Student: The target is the Xcc1710-like domain-containing protein from Gammaproteobacteria.

Target sequence: MQLNQDTGEGHYQIRGYDKGSIQVNQKKISHSLIVTPDKLIDPWPPRSLAELHPSHFRDLLALHPSIILLGTGEQLVFPHPALLDVFYRENIGIEVMNNGAACRTYAVLMSEGRQVAAALLIAG

Starting minibinder sequence: DREEDREFARRVKARYAELAKKYGRESRKEKEYDLEAFLEAYKKIKEEVMAGMSEEDRRRYERLQGLFIGVPDILERYIFKNA

The predicted pose of the binder on its target:
Amino acid sequence: MQLNQDTGEGHYQIRGYDKGSIQVNQKKISHSLIVTPDKLIDPWPPRSLAELHPSHFRDLLALHPSIILLGTGEQLVFPHPALLDVFYRENIGIEVMNNGAACRTYAVLMSEGRQVAAALLIAG
Amino acid sequence: DREEDREFARRVKARYAELAKKYGRESRKEKEYDLEAFLEAYKKIKEEVMAGMSEEDRRRYERLQGLFIGVPDILERYIFKNA
Repeated sequence: MQLNQDTGEGHYQIRGYDKGSIQVNQKKISHSLIVTPDKLIDPWPPRSLAELHPSHFRDLLALHPSIILLGTGEQLVFPHPALLDVFYRENIGIEVMNNGAACRTYAVLMSEGRQVAAALLIAG
Repeated sequence: DREEDREFARRVKARYAELAKKYGRESRKEKEYDLEAFLEAYKKIKEEVMAGMSEEDRRRYERLQGLFIGVPDILERYIFKNA
């Protein structure tokens, strides 16, 4: 099939969101995911902040994003600081926010050509 | 120098907030707000913010883009009144 990967600066756009799902291009996703302009990881195993483990960030770190948006679900929940230590050691910016804010910020940053990654927790 | 950059960013964010409040008052009817409408509003407001800047300030804004990551939150707060 020809072009999910449309040309231009990026291919994976967040086009909408609601309580239990996020739309990436034409796909409605109801599991946790990682999305960048160039890559979509669906499903991403953790379904909540409580399930998040440092090993879950391995694929995200391998993408070398300039900024990470961690969407913690419908409500902003701050992770234990130790969970974020790997990002600080790698000098990668990370912003924690609810999923709606993460989707809006991703859309803005992608529209400006930024190397953004959104890691979004969905409880299902 | 960094204090000046933070002060510049604060003034620009205040301008974003001012314009978002105006936009929200004028378009108050969005029941079925979606991300596409948000992005369109963002682009219009940013365009007006940039139009009010000197060329020097526009270059400064571009250099300091990281300080404006929070602008989408500012705009969402005022553009669409869901409370």

Tutor: All the structures and outcomes we discuss are computed predictions, not experimental measurements.

Student: What happens when binder leucine 35 goes to aspartate and lysine 43 to serine?

Tutor: Predicted binding is greatly reduced. Leu35 lies against the target's Ile14, Arg15, Arg104 and Ala107, while Asp35 keeps only Arg15. Ser43 loses a faint contact with target Ser111. A charge probably suits the partly nonpolar site around position 35 poorly, though either mutation could contribute.

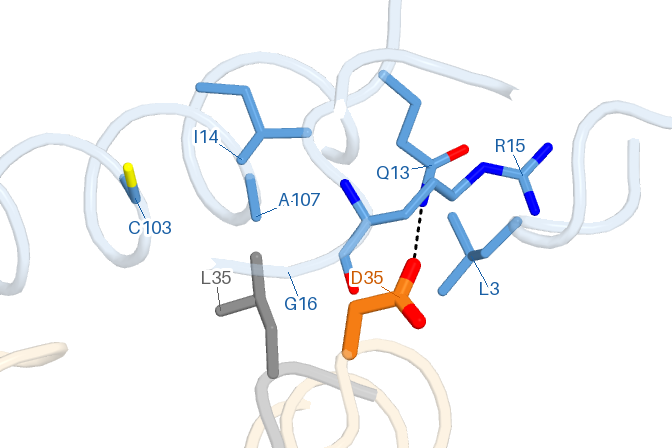
Binder leucine 35 to aspartate, with the old side chain gray, the new one orange, and target residues including Ile14, Arg15 and Ala107 blue. Only one of the repeated predictions is pictured each time, with dashes for its possible hydrogen bonds; a bond that most other predictions lack is treated as absent in the text.

Student: What about phenylalanine 38 to tyrosine with glutamine 65 to methionine?

Tutor: This mutant is expected to reduce affinity. Either ring at position 38 rests against target Arg104, and Met65 makes fuller contact with target Arg114 than glutamine does. These contacts don't explain the decline.

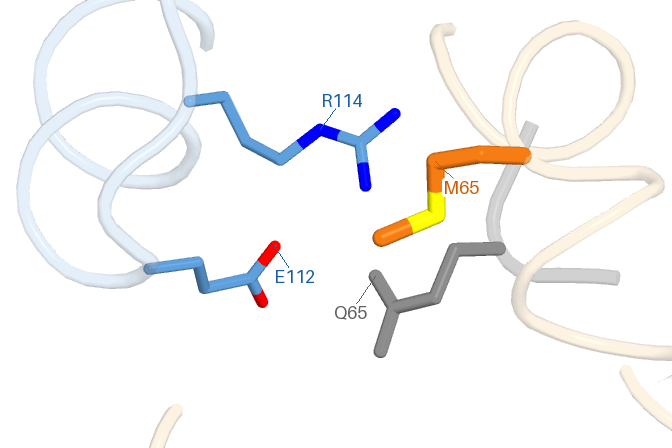
Binder glutamine 65 to methionine, with target Glu112 and Arg114.

Student: And proline 72 to tryptophan, in the binder's third helix?

Tutor: Predicted binding is sharply reduced. Tryptophan meets the same target residues as proline, Thr105 and Val108, but binder Ile69 loses target Leu109. The large ring may keep the helices from sitting closely together.

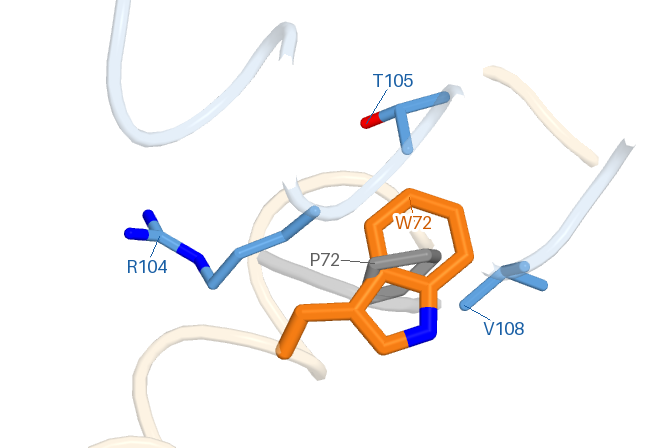
Binder proline 72 to tryptophan, with target Arg104, Thr105 and Val108.

Student: How does leucine 35 to asparagine fare alongside isoleucine 69 to phenylalanine?

Tutor: A large reduction in affinity is expected. Asn35 hydrogen-bonds to the backbone of target Ile14 and still touches Arg15, but gives up Arg104 and Ala107. Phe69 adds target Ile67 to isoleucine's contacts with Glu95 and Leu109. This mutant alone can't tell us which mutation does the damage.

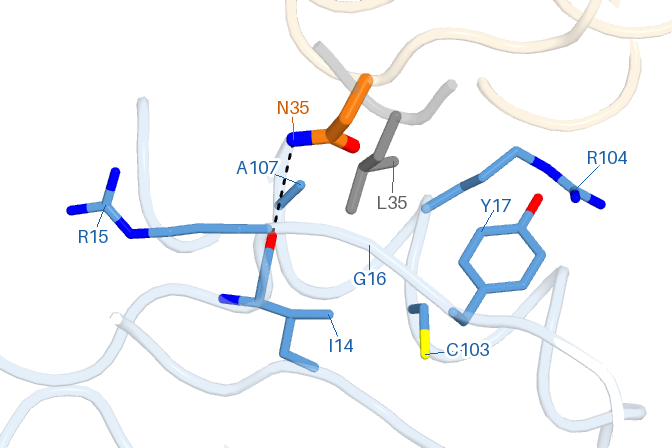
Binder leucine 35 to asparagine, with target Ile14, Arg15, Arg104 and Ala107.

Student: What does glycine 66 to asparagine do?

Tutor: Predicted binding is improved, and this mutant replaces the starting sequence as the working design. Gly66, in the third helix, has no consistent contact with the target, whereas Asn66 hydrogen-bonds to target Arg114. An amide oxygen is a good acceptor for arginine, which plausibly explains the gain.

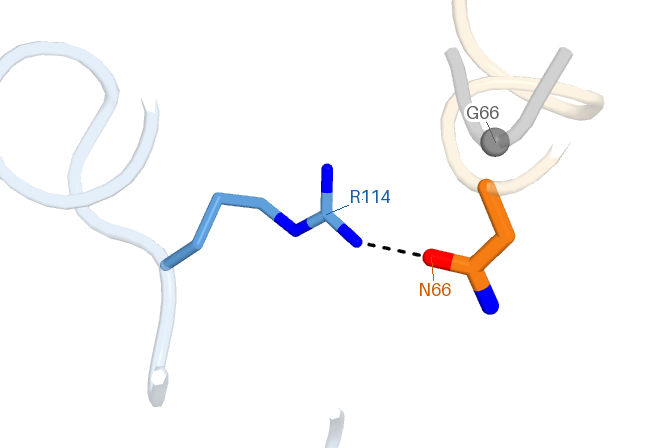
Binder glycine 66 to asparagine, with target Arg114.

Student: On that background, what about aspartate 73 to glutamate?

Tutor: It is expected to enhance affinity, so it joins Asn66 in the working design. Asp73 has a salt bridge to target Arg104 in the starting model, but with Asn66 present it only grazes that residue and Ala101. Glu73 makes the bridge and rests against Ala101. Its extra methylene seems to give the same charge a better reach.

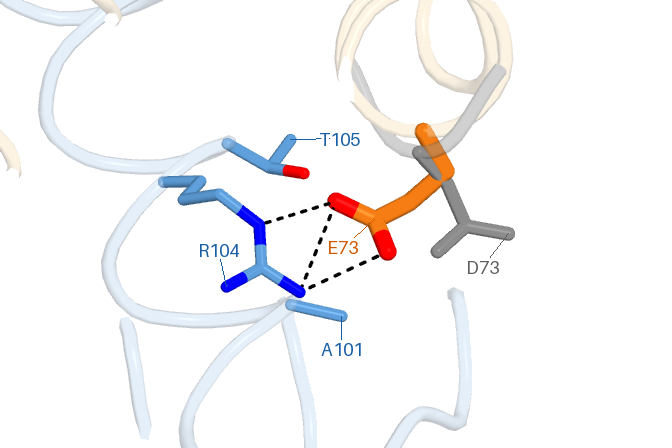
Binder aspartate 73 to glutamate, with target Ala101, Arg104 and Thr105.

Student: And leucine 39 to arginine, in the second helix?

Tutor: Predicted binding falls far below that of the working design. Leu39 covers target Val108, while Arg39 touches Ala107 instead. Binder Phe38 picks up Val108, but that apparently can't make up for placing a long, charged side chain on a nonpolar patch.

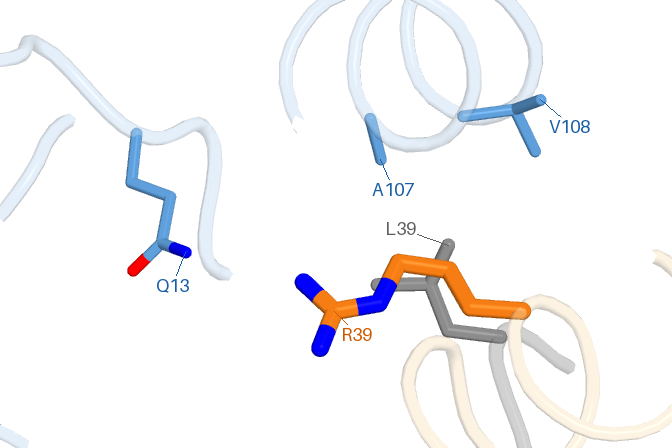
Binder leucine 39 to arginine, with target Gln13, Ala107 and Val108.

Student: What comes of isoleucine 69 to tyrosine?

Tutor: That is expected to reduce affinity greatly. Tyr69 keeps the contacts with target Ile67 and Glu95 and adds Leu109, but binder Asn66 loses its hydrogen bond to target Arg114. The bulkier ring may fit only by disturbing its neighbor a helical turn away.

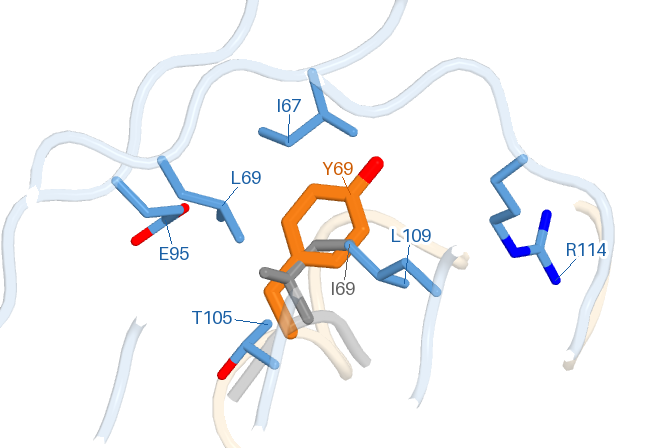
Binder isoleucine 69 to tyrosine, with target Ile67, Glu95, Leu109 and Arg114.

Student: What if leucine 35 goes to asparagine on its own?

Tutor: Predicted binding is much reduced. In the working design, Leu35 touches the target from Ile14 through Tyr17, plus Arg104 and Ala107. Asn35 retains Ala107 and hydrogen-bonds to the backbone of target Ile14 and Cys103, while binder Glu73 loses its salt bridge. The new bonds may not repay the cost of taking a polar group out of water.

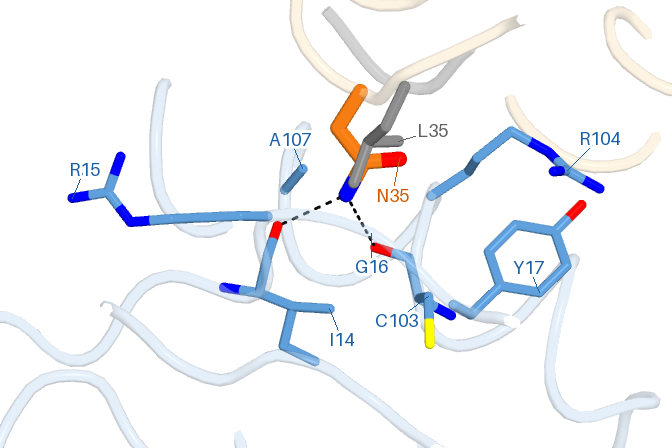
Binder leucine 35 to asparagine, with target Ile14, Cys103 and Ala107.

Student: How about phenylalanine 38 to aspartate with glutamate 76 to methionine?

Tutor: Together they are expected to reduce affinity steeply. Asp38 replaces the ring's contact with target Arg104 by a salt bridge. Met76 stays against that arginine and also reaches target Gly100 and Ala101. Meanwhile binder Glu73 loses its own bridge, and Leu35 loses target Ile14. The new contacts may displace better ones, though the mutations' effects can't be separated.

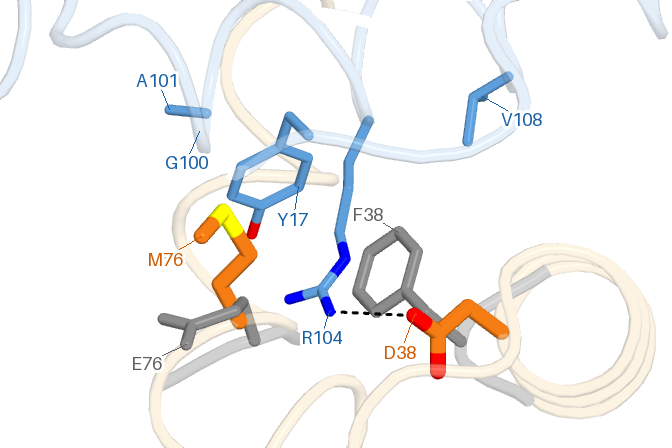
Binder phenylalanine 38 to aspartate and glutamate 76 to methionine, with target Gly100, Ala101 and Arg104.

Student: And phenylalanine 38 to glutamate alone?

Tutor: Here predicted binding is greatly reduced. Glu38 lies along target Arg104, as phenylalanine does, and both it and binder Glu76 form salt bridges there. The added bridges don't account for a loss. Perhaps the broad aromatic face covers arginine and its surroundings better than another acid can.

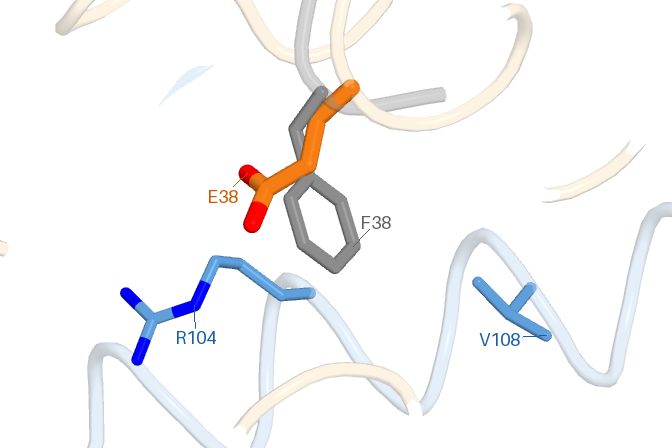
Binder phenylalanine 38 to glutamate, with target Arg104 and Val108.

Student: What happens with asparagine 66 to leucine plus glutamate 73 to serine?

Tutor: Expected affinity is reduced by a wide margin. Leu66 trades the hydrogen bond to target Arg114 for contact with Ile67. The short Ser73 only brushes target Ala101 and Arg104, and binder Glu76 takes over the salt bridge. Both earlier gains are removed at once, so either mutation could matter.

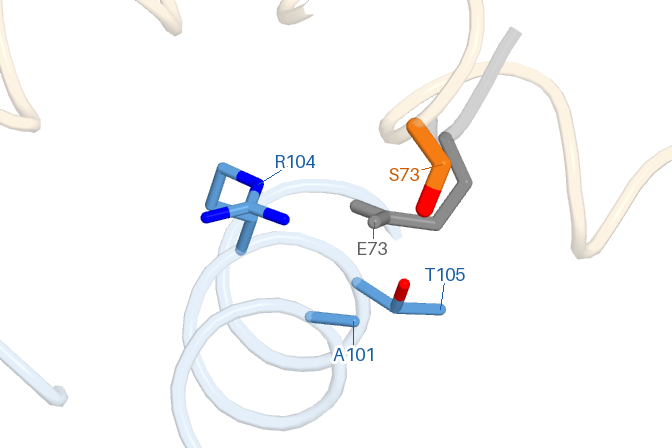
Binder glutamate 73 to serine, with target Ala101, Arg104 and Thr105.

Student: What about glutamate 73 to proline?

Tutor: Predicted binding is strongly reduced. Pro73 touches target Met97 and Ala101 but cannot form glutamate's salt bridge with Arg104, which pairs with binder Glu76 instead. Binder Leu35 also loses target Ile14. The missing charge is a likely cause, and proline may strain the helix too.

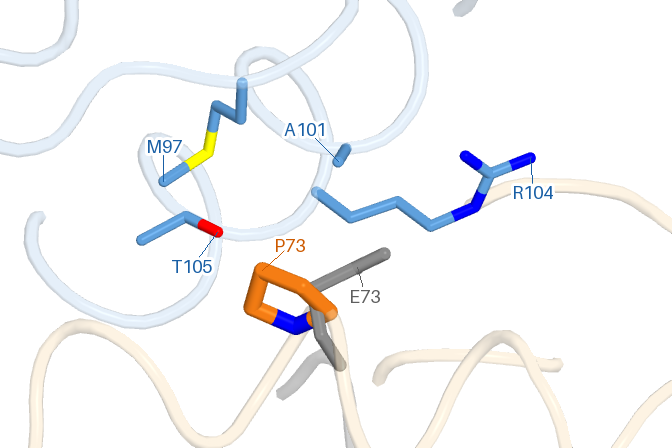
Binder glutamate 73 to proline, with target Met97, Ala101 and Arg104.

Student: How does isoleucine 69 to phenylalanine do by itself?

Tutor: It is expected to reduce affinity sharply. Like tyrosine, it keeps target Ile67 and Glu95 and gains Leu109. But binder Gln65 and Asn66 both lose target Arg114, and binder Pro72 exchanges target Val108 for Arg104. Since both rings fare poorly, bulk is a likelier problem than tyrosine's hydroxyl.

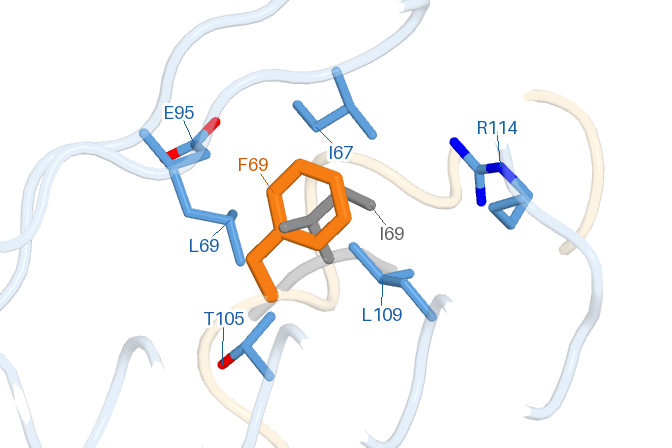
Binder isoleucine 69 to phenylalanine, with target Ile67, Glu95, Leu109 and Arg114.

Student: And glutamate 73 to leucine?

Tutor: The result is a large reduction in predicted binding. Leu73 reaches target Met97 but gives up Ala101 and the bridge to Arg104. Binder Glu76 again pairs with that arginine without rescuing the mutant. Leucine is comfortable in helices, so this points to the value of the acid at position 73.

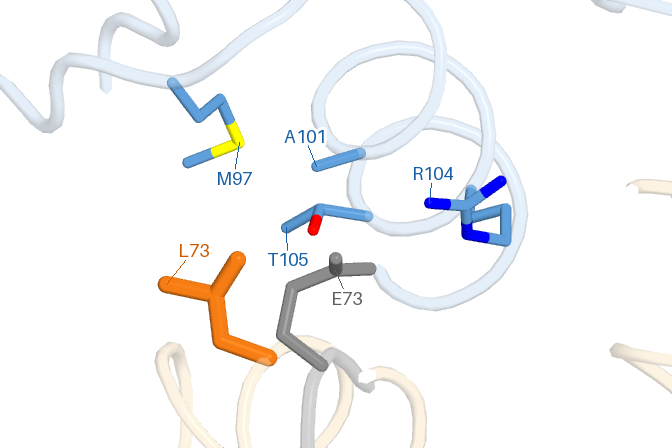
Binder glutamate 73 to leucine, with target Met97, Ala101 and Arg104.

Student: What about leucine 35 to proline with glutamate 76 to phenylalanine?

Tutor: Predicted binding is improved, and both mutations enter the working design. Pro35 gives up leucine's broad contacts and just skims target Arg15. Phe76 lies against target Arg104, as glutamate does. Elsewhere, binder Tyr33 gains contact with that arginine, and binder Phe38 with target Val108.

Aromatic rings around Arg104 may outweigh the lost contacts, or proline may favorably reshape the nearby backbone without adding a polar group. Neither mutation appears alone, so neither can take the credit.

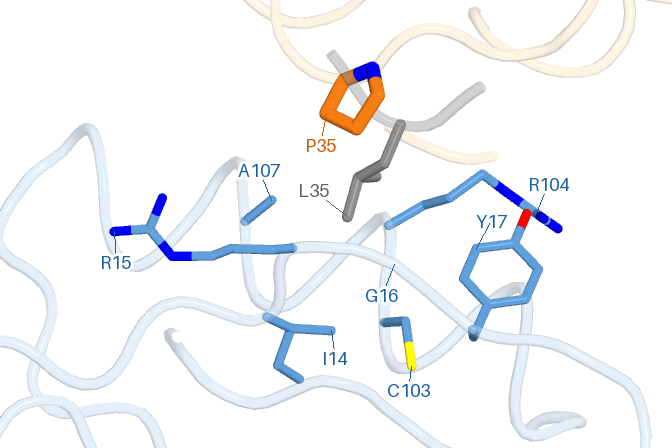
Binder leucine 35 to proline, with target Arg15, Tyr17, Arg104 and Ala107.

Student: Which design is best overall?

Tutor: This working design, whose predicted binding is greatly improved over the start. It carries leucine 35 to proline, glycine 66 to asparagine, aspartate 73 to glutamate and glutamate 76 to phenylalanine.

Final sequence: DREEDREFARRVKARYAELAKKYGRESRKEKEYDPEAFLEAYKKIKEEVMAGMSEEDRRRYERLQNLFIGVPEILFRYIFKNA

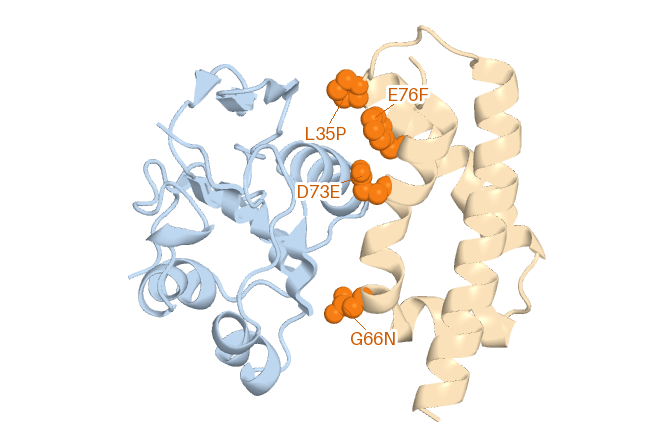
The whole final complex, with the target pale blue, the binder pale orange, and the side chains that differ from the start as orange spheres.

Student: So what does this target want from a binder?

Tutor: The predictions favor surrounding target Arg104 with a glutamate at binder position 73 and aromatic rings at 33, 38 and 76. They favor nonpolar cover for target Thr105, Ala107 and Val108, supplied by binder Phe38, Leu39 and the compact Pro72. Isoleucine suits binder position 69, against target Ile67, Glu95 and Leu109, while amides at 65 and 66 hydrogen-bond to target Arg114.

Binder Tyr42 and Lys46 also engage target Glu112 in the model, through a hydrogen bond and a salt bridge, though no mutant tests them. Position 35 accepts leucine, or proline when paired with Phe76.

The predictions argue against aspartate or asparagine at binder position 35, acids at 38, arginine at 39, aromatic bulk at 69 or 72, and removing the charge at 73. They favor keeping neighboring interactions intact, since a new contact or salt bridge often comes at the expense of an existing one.